Stepwise mutation of a nanobody against a gamma-butyrobetaine hydroxylase-like domain

The target was a gamma-butyrobetaine hydroxylase-like N-terminal domain-containing protein from Lipirellulaceae's namesake family, Lacipirellulaceae, possibly represented here by a single domain.

Target sequence: MSIISAPRDVQALRGESVLRIVWPDREDRLAFRFARGECQCAQCVNEWTGARILDPETVPLDITIEQMELVGAYAVRIHWSDGHQSGLYTWERLRKLGEQSTSSGSAS

Starting nanobody (VHH) sequence: DVQLQESGGGLVQAGGSLRLSCAASGSFFNFYSPGWWRQAPGKEREFVARIDRRGRTELADSVKGRFTISIDSAENTLALQMNRLKPEDTAVYYCFAERYQFYWGQGTQVTVSS

Computed backbone of the complex, before any changes:
Amino acid sequence: MSIISAPRDVQALRGESVLRIVWPDREDRLAFRFARGECQCAQCVNEWTGARILDPETVPLDITIEQMELVGAYAVRIHWSDGHQSGLYTWERLRKLGEQSTSSGSAS
Amino acid sequence: DVQLQESGGGLVQAGGSLRLSCAASGSFFNFYSPGWWRQAPGKEREFVARIDRRGRTELADSVKGRFTISIDSAENTLALQMNRLKPEDTAVYYCFAERYQFYWGQGTQVTVSS
């Protein structure tokens, strides 16, 4: 249907361990540990079966973002403190994660 | 709150040179990989060049050997030296900085005539 527009801002708030995403119409806040556990790269998800290779429970509690790298007009690559940097998060993926977090019972 | 401002764009004949500059409200060494992107009419914005905190540079294949990126610490400016310009280099050039968030300049037009 429609392509998710790029957010107005994406901020790694390291003091809060939260990825803040400001869309034209809403703001989403994703815990670093949650976002890391939702990585969709081939090291984290089996491309053949769709099964998660990464066990989210093994993500360090103190995981943080070391850097973010803009990829084209459609995604961000995140360099995690556990050394993982192959994860690409499209704006569509980030929007969906934000919506899932809100709908799973959290007030914004 | 970081502000980036480009300058140095303009009209130049093919084969000519231009030097773009970008001033920032804070030190460029506070950013991981400041750099330049460009956008031609009807195309998506594309990477041009970046420079890391240790002075290592990365350039897009289409500009390697022609463009050079640098930081002038004394003036706190990011520069893009563009040599042997081609009509294909015509675009709005954006200063860009990133680390824990993304910062973009307003853009400066570069037009290369044949």

The site comprised the target's strand residues R8 to A12, E66 to L70 and V76, loop residues S5 to P7, R14, P24, I65, G72 and A73, and W91 in a helix. Both chains are numbered sequentially, without an antibody numbering scheme. All structures were models, and all effects on binding were computed from them, not measured. Every mutation was made in the nanobody, and each step was compared with the best design so far.

In step 1, Y100M in CDR3 gave a poorer predicted binder than the starting design, which was retained. Neither sequence could be placed reliably on the target, so there were no contacts to explain the difference.

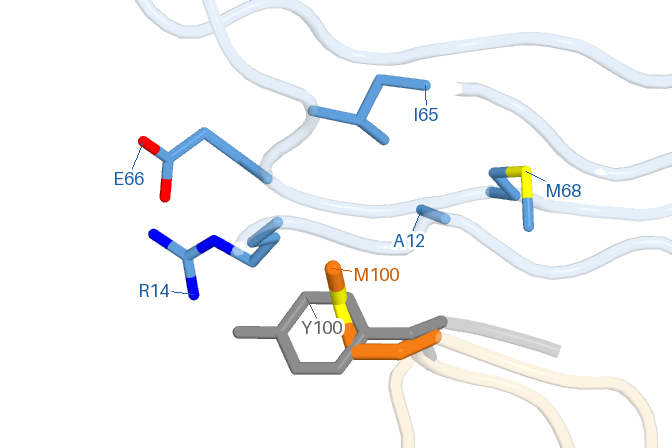
Y100M near target A12, R14, I65, E66 and M68, with the old side chain gray, the new one orange and target residues blue. Dashes in these pictures mark polar contacts in a single prediction; the description keeps to bonds found in a majority of the models.

In step 2, Y32N/E98I ranked far higher and became the best design so far. A defined interface appeared. N32 in CDR1 hydrogen-bonded to the target's Q67 and M68 backbone and lay against E69, while I98 in CDR3 rested on M68. A compact amide plausibly suited the polar strand edge, and isoleucine the nonpolar methionine better than a charged glutamate, but this step could not separate their contributions.

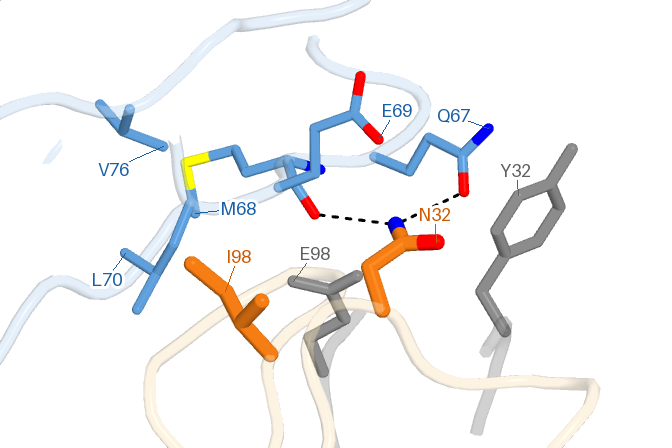
Y32N/E98I with target Q67, M68, E69, L70 and V76.

Step 3 applied Y100M to this new background, where the predicted effect was positive, and it was kept. Y100 had contacted the target's R14 and E66 and hydrogen-bonded to R14. M100 gave up that bond, preserved the main-chain hydrogen bond with A12 and the packing on R14 and E66, and also reached I65. Flexible methionine may have fitted this partly nonpolar surface better. The contrast with step 1 showed that a mutation's value can depend on the rest of the binder.

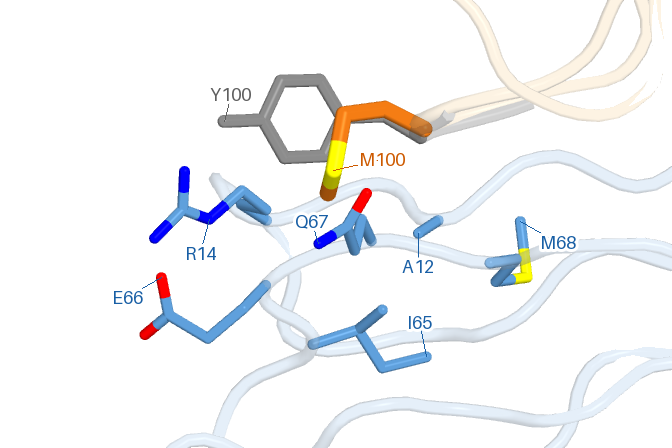
Y100M with target A12, R14 and I65 to M68.

In step 4, R50K/F96I was predicted to be highly damaging and was discarded. R50 in CDR2 had contacted the target's G72 and hydrogen-bonded to its backbone, whereas lysine only grazed L70 to G72. F96 in CDR3 had rested on L70, but isoleucine found no lasting contact. Either loss could have contributed, and a new backbone hydrogen bond between binder F102 and target D9 did not compensate.

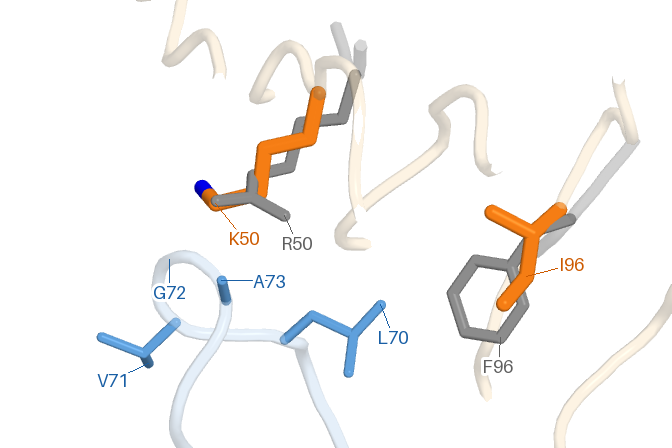
R50K/F96I with target L70 to A73.

F96Q/I98V, in step 5, ranked much lower and was dropped. Polar Q96 scarcely reached the target's L70, although V98 contacted both M68 and L70. Elsewhere, binder M100 lost target E66, and the F102 bond to D9 appeared again. Poorer nonpolar cover of L70 by position 96 was a likely cause, but valine was not tested alone.

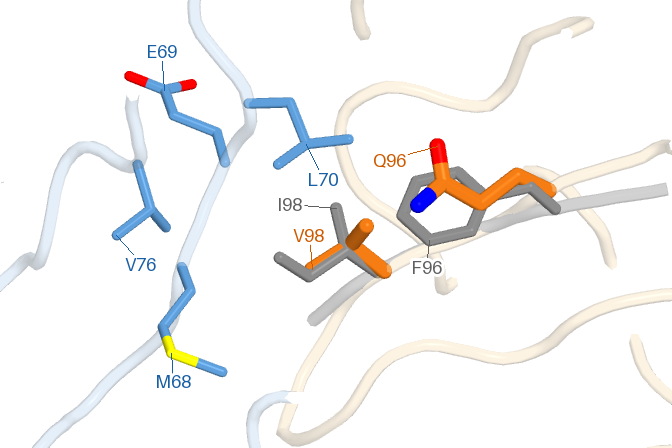
F96Q/I98V with target M68, E69, L70 and V76.

Step 6, the reversion N32Y, was expected to hurt greatly and was not kept. Tyrosine held none of the asparagine's contacts with the target's Q67, M68 and E69. The binder's R50 bond to G72 and M100 contact with E66 also disappeared, while F102 bonded to D9. The ring was probably too bulky to sit against the strand. I98 alone thus could not sustain the gain from step 2.

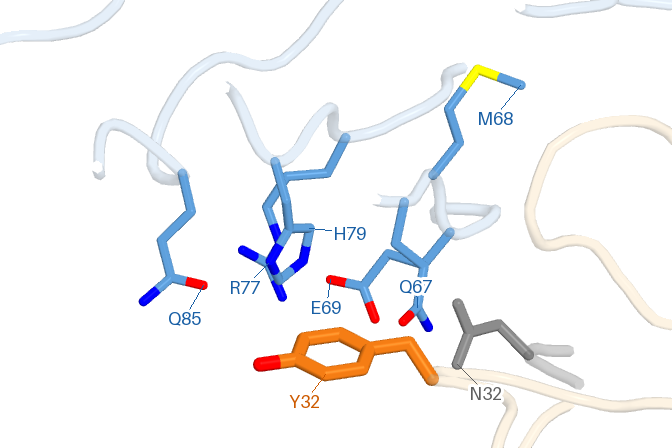
N32Y with target Q67, M68, E69, R77, H79 and Q85.

In step 7, F102Y in CDR3 produced a far poorer predicted binder and was rejected. F102 had nestled against the target's P7, D9, V10 and W91, with a main-chain hydrogen bond to V10. With tyrosine, the complex could no longer be modelled reliably. Since only a hydroxyl was added, this largely nonpolar patch may have lacked room or a bonding partner for it.

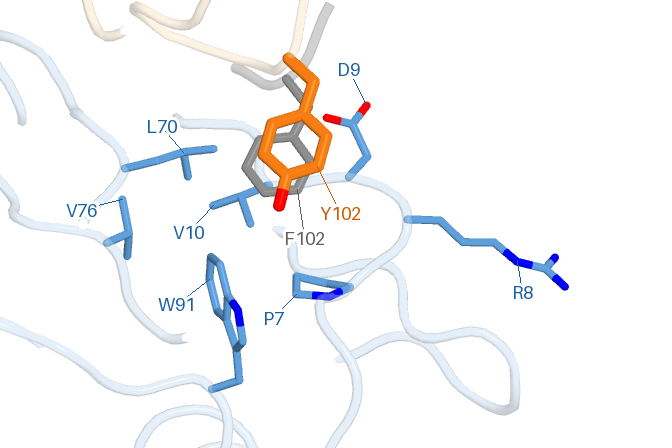
F102Y with target P7 to V10, L70, V76 and W91.

The predicted effect of M100F/F102V in step 8 was strongly negative, and the pair was set aside. No dependable binding arrangement remained to replace M100 beside the target's A12, R14, I65 and E66, or F102 beside V10 and W91. Valine may have underfilled the space of F102, or a rigid ring may have fitted poorly at position 100.

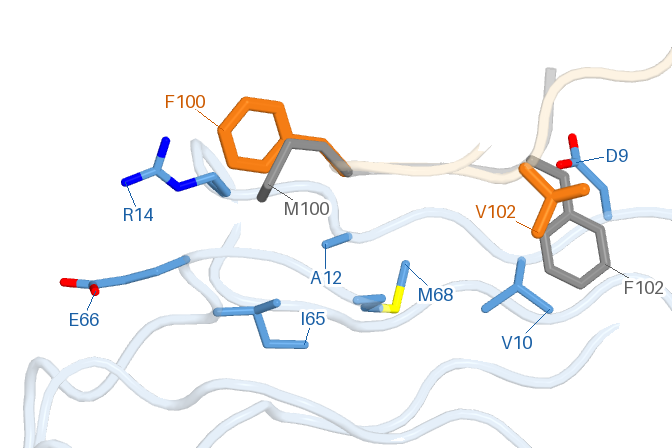
M100F/F102V with target D9, V10, A12, R14, I65, E66 and M68.

In step 9, S33T/I98S ranked far lower and was discarded. S33 in CDR1 had contacted the target's L70 and hydrogen-bonded to its backbone, and I98 had covered M68. The mutant's position on the target was uncertain. Threonine added a methyl at a close contact and serine removed nonpolar surface, so either could have been responsible.

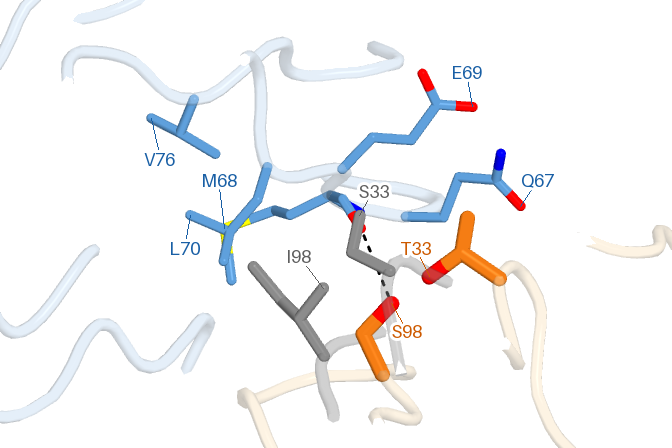
S33T/I98S with target Q67 to L70 and V76.

I98P, in step 10, was predicted to be severely damaging and was not retained. The isoleucine's contact with target M68 gave way to an ill-defined complex. Proline has less reach and restricts the backbone, which may have distorted the stretch of CDR3 that paired with the target's strands.

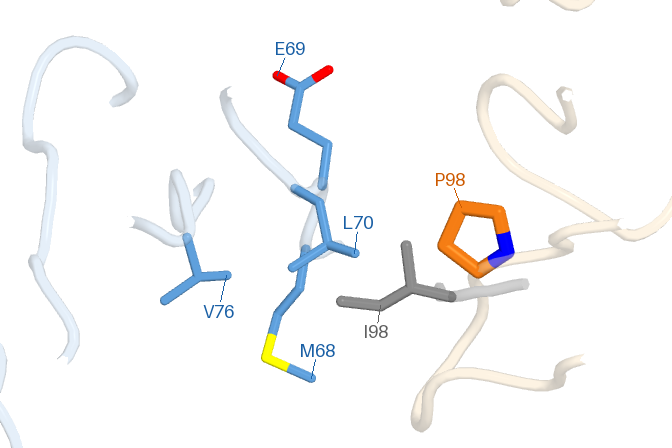
I98P with target M68, E69, L70 and V76.

In step 11, F96L gave a much poorer predicted binder and was dropped. Leucine still contacted the target's L70, but other contacts shifted. Binder F47 and E58 engaged G72, while R50 lost its bond to G72, M100 lost E66 and F102 lost W91. Nonpolar character alone was apparently insufficient, and the broad phenylalanine ring may have helped position the rest of the interface.

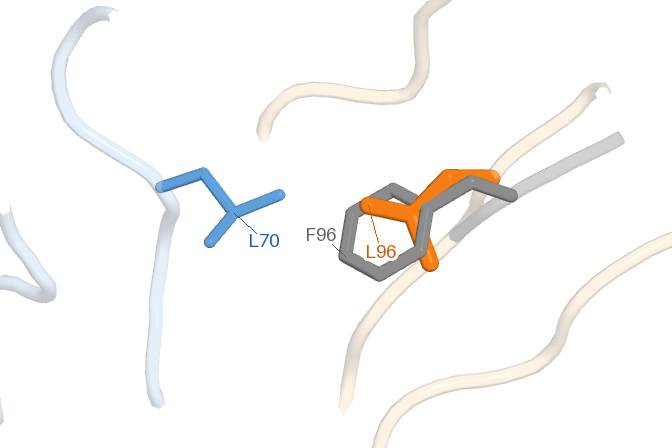
F96L with target L70.

Step 12, N32S, ranked lower and was not kept. Serine preserved the hydrogen bond to the target's M68 backbone and the contact with E69, but lacked asparagine's bond to Q67. This partial loss was consistent with a milder penalty than tyrosine's, and suggested that the amide was useful for making both bonds.

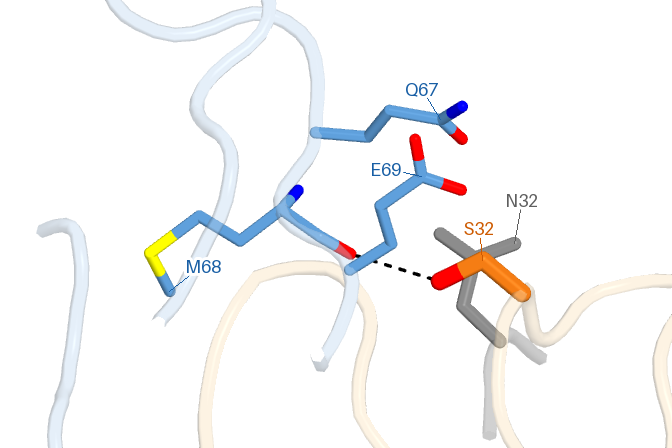
N32S with target Q67, M68 and E69.

In step 13, R50N was predicted to be advantageous and became the best design so far. Arginine's packing and hydrogen bond at the target's G72 were lost, and asparagine only brushed L70 and G72. The contacts did not explain the gain. The result did suggest that this bond was dispensable, pointing to F96I as the likelier problem in step 4.

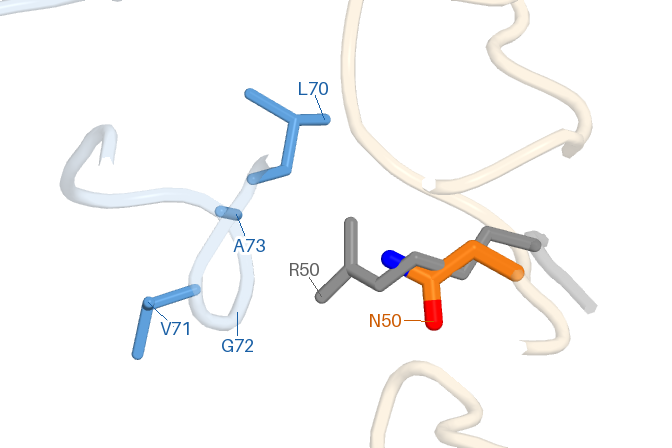
R50N with target L70 to A73.

F31L/Q101S, in step 14, gave a better predicted binder, and both mutations were carried forward. Position 31 in CDR1 made no persistent target contact before or after, and position 101 in CDR3 lay against the target's Q11 as either glutamine or serine. The contacts offered no explanation, and neither mutation could be credited individually.

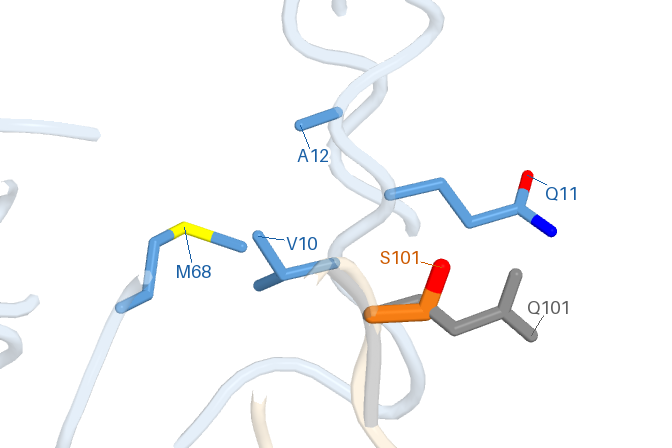
Q101S with target V10, Q11, A12 and M68.

In step 15, I98S on its own was expected to hurt substantially and was rejected. In this background, I98 spanned the target's M68, E69 and L70, whereas serine offered only a hydrogen bond to the M68 backbone. Binder M100 lost I65 and F102 lost P7, although F102 gained L70 and E44 bonded to S5. The new polar contacts apparently could not replace nonpolar packing.

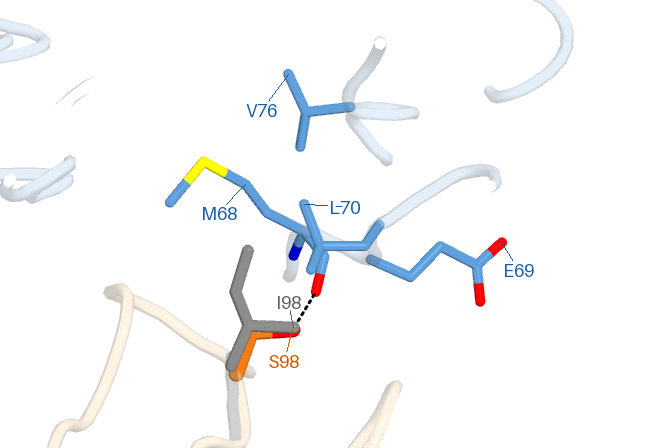
I98S with target M68, E69, L70 and V76.

In step 16, I98F/R99D ranked far lower and was discarded. F98 added the target's V10 and V76 to the isoleucine's contacts. However, R99 in CDR3 had lain against Q67 and formed a main-chain hydrogen bond with M68, and aspartate hardly met M68. Binder F102 lost its main-chain bond with V10 while gaining R8 and a bond to D9; E58 gained G72, W37 lost A73 and M100 lost I65. The larger ring may have displaced CDR3, or aspartate may have been repelled by nearby target E66 and E69.

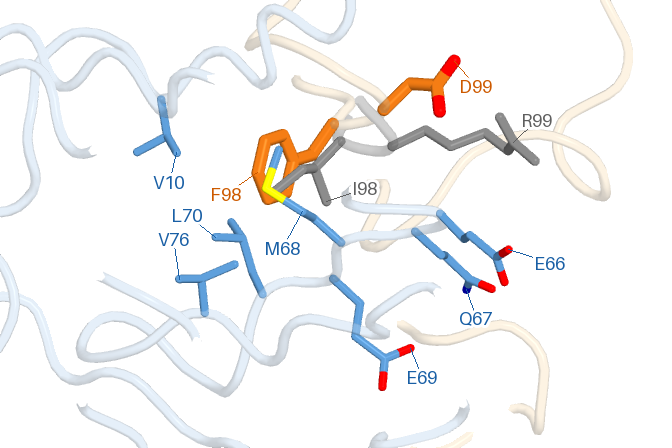
I98F/R99D with target V10, E66 to L70 and V76.

The predicted effect of I98F/F102N in step 17 was strongly negative, and it was not kept. No reliable complex was obtained in place of I98 on the target's M68 to L70 and F102 on P7, D9, V10 and W91. A polar amide probably suited the latter patch poorly, although crowding by F98 could also have contributed.

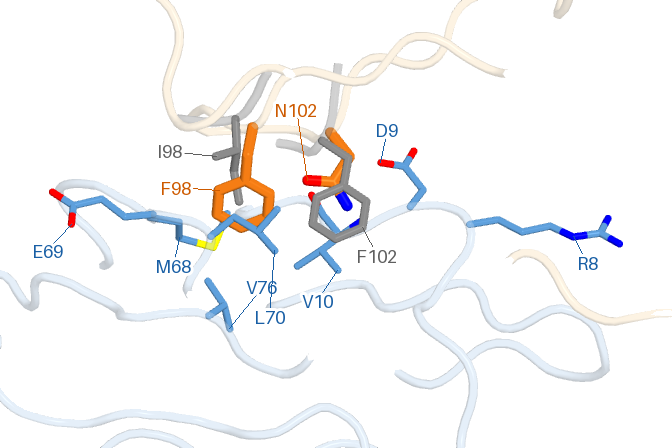
I98F/F102N with target R8 to V10, M68 to L70 and V76.

The best design overall came from step 14 and carried F31L/Y32N/R50N/E98I/Y100M/Q101S. It ranked far higher than the start and had a confidently predicted interface.

Final nanobody sequence: DVQLQESGGGLVQAGGSLRLSCAASGSFFNLNSPGWWRQAPGKEREFVANIDRRGRTELADSVKGRFTISIDSAENTLALQMNRLKPEDTAVYYCFAIRMSFYWGQGTQVTVSS

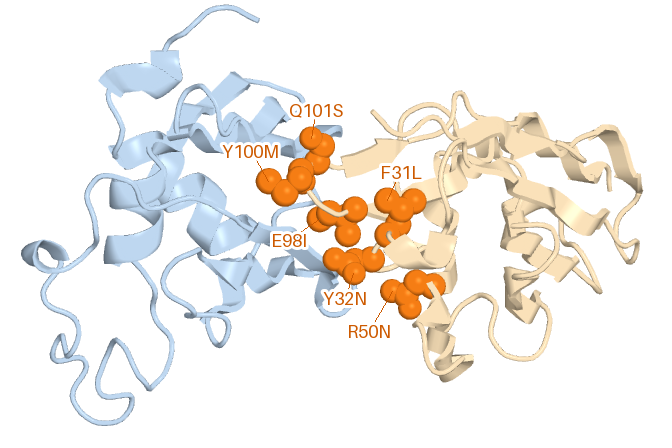
The whole final complex, with the target pale blue, the binder pale orange and side chains differing from the start as orange spheres.

The predictions favored a binder that hydrogen-bonded along two target strands while covering their nonpolar side chains. In CDR3, the main chains of R99, M100 and F102 paired with target M68, A12 and V10, respectively. In CDR1, N32 bonded to Q67 and the M68 backbone, and S33 to the L70 backbone. The binder's framework added W37 against A6 and A73, F47 against A73, E44 against S5 and a W104 bond to the R8 backbone, although these positions were never varied.

The preferred binder side chains were a compact amide at 32, phenylalanine at 96 over L70, isoleucine at 98 over M68 to L70, flexible methionine at 100 beside R14 and I65, and phenylalanine at 102 against P7, V10 and W91. Asparagine was favored over arginine at 50 despite little contact. The predictions argued against tyrosine or serine at 32, smaller residues at 96, serine or proline at 98 and an added hydroxyl at 102. Threonine at 33, valine or phenylalanine at 98, aspartate at 99, phenylalanine at 100, and valine or asparagine at 102 were disfavored only in pairs, so their individual effects remained uncertain.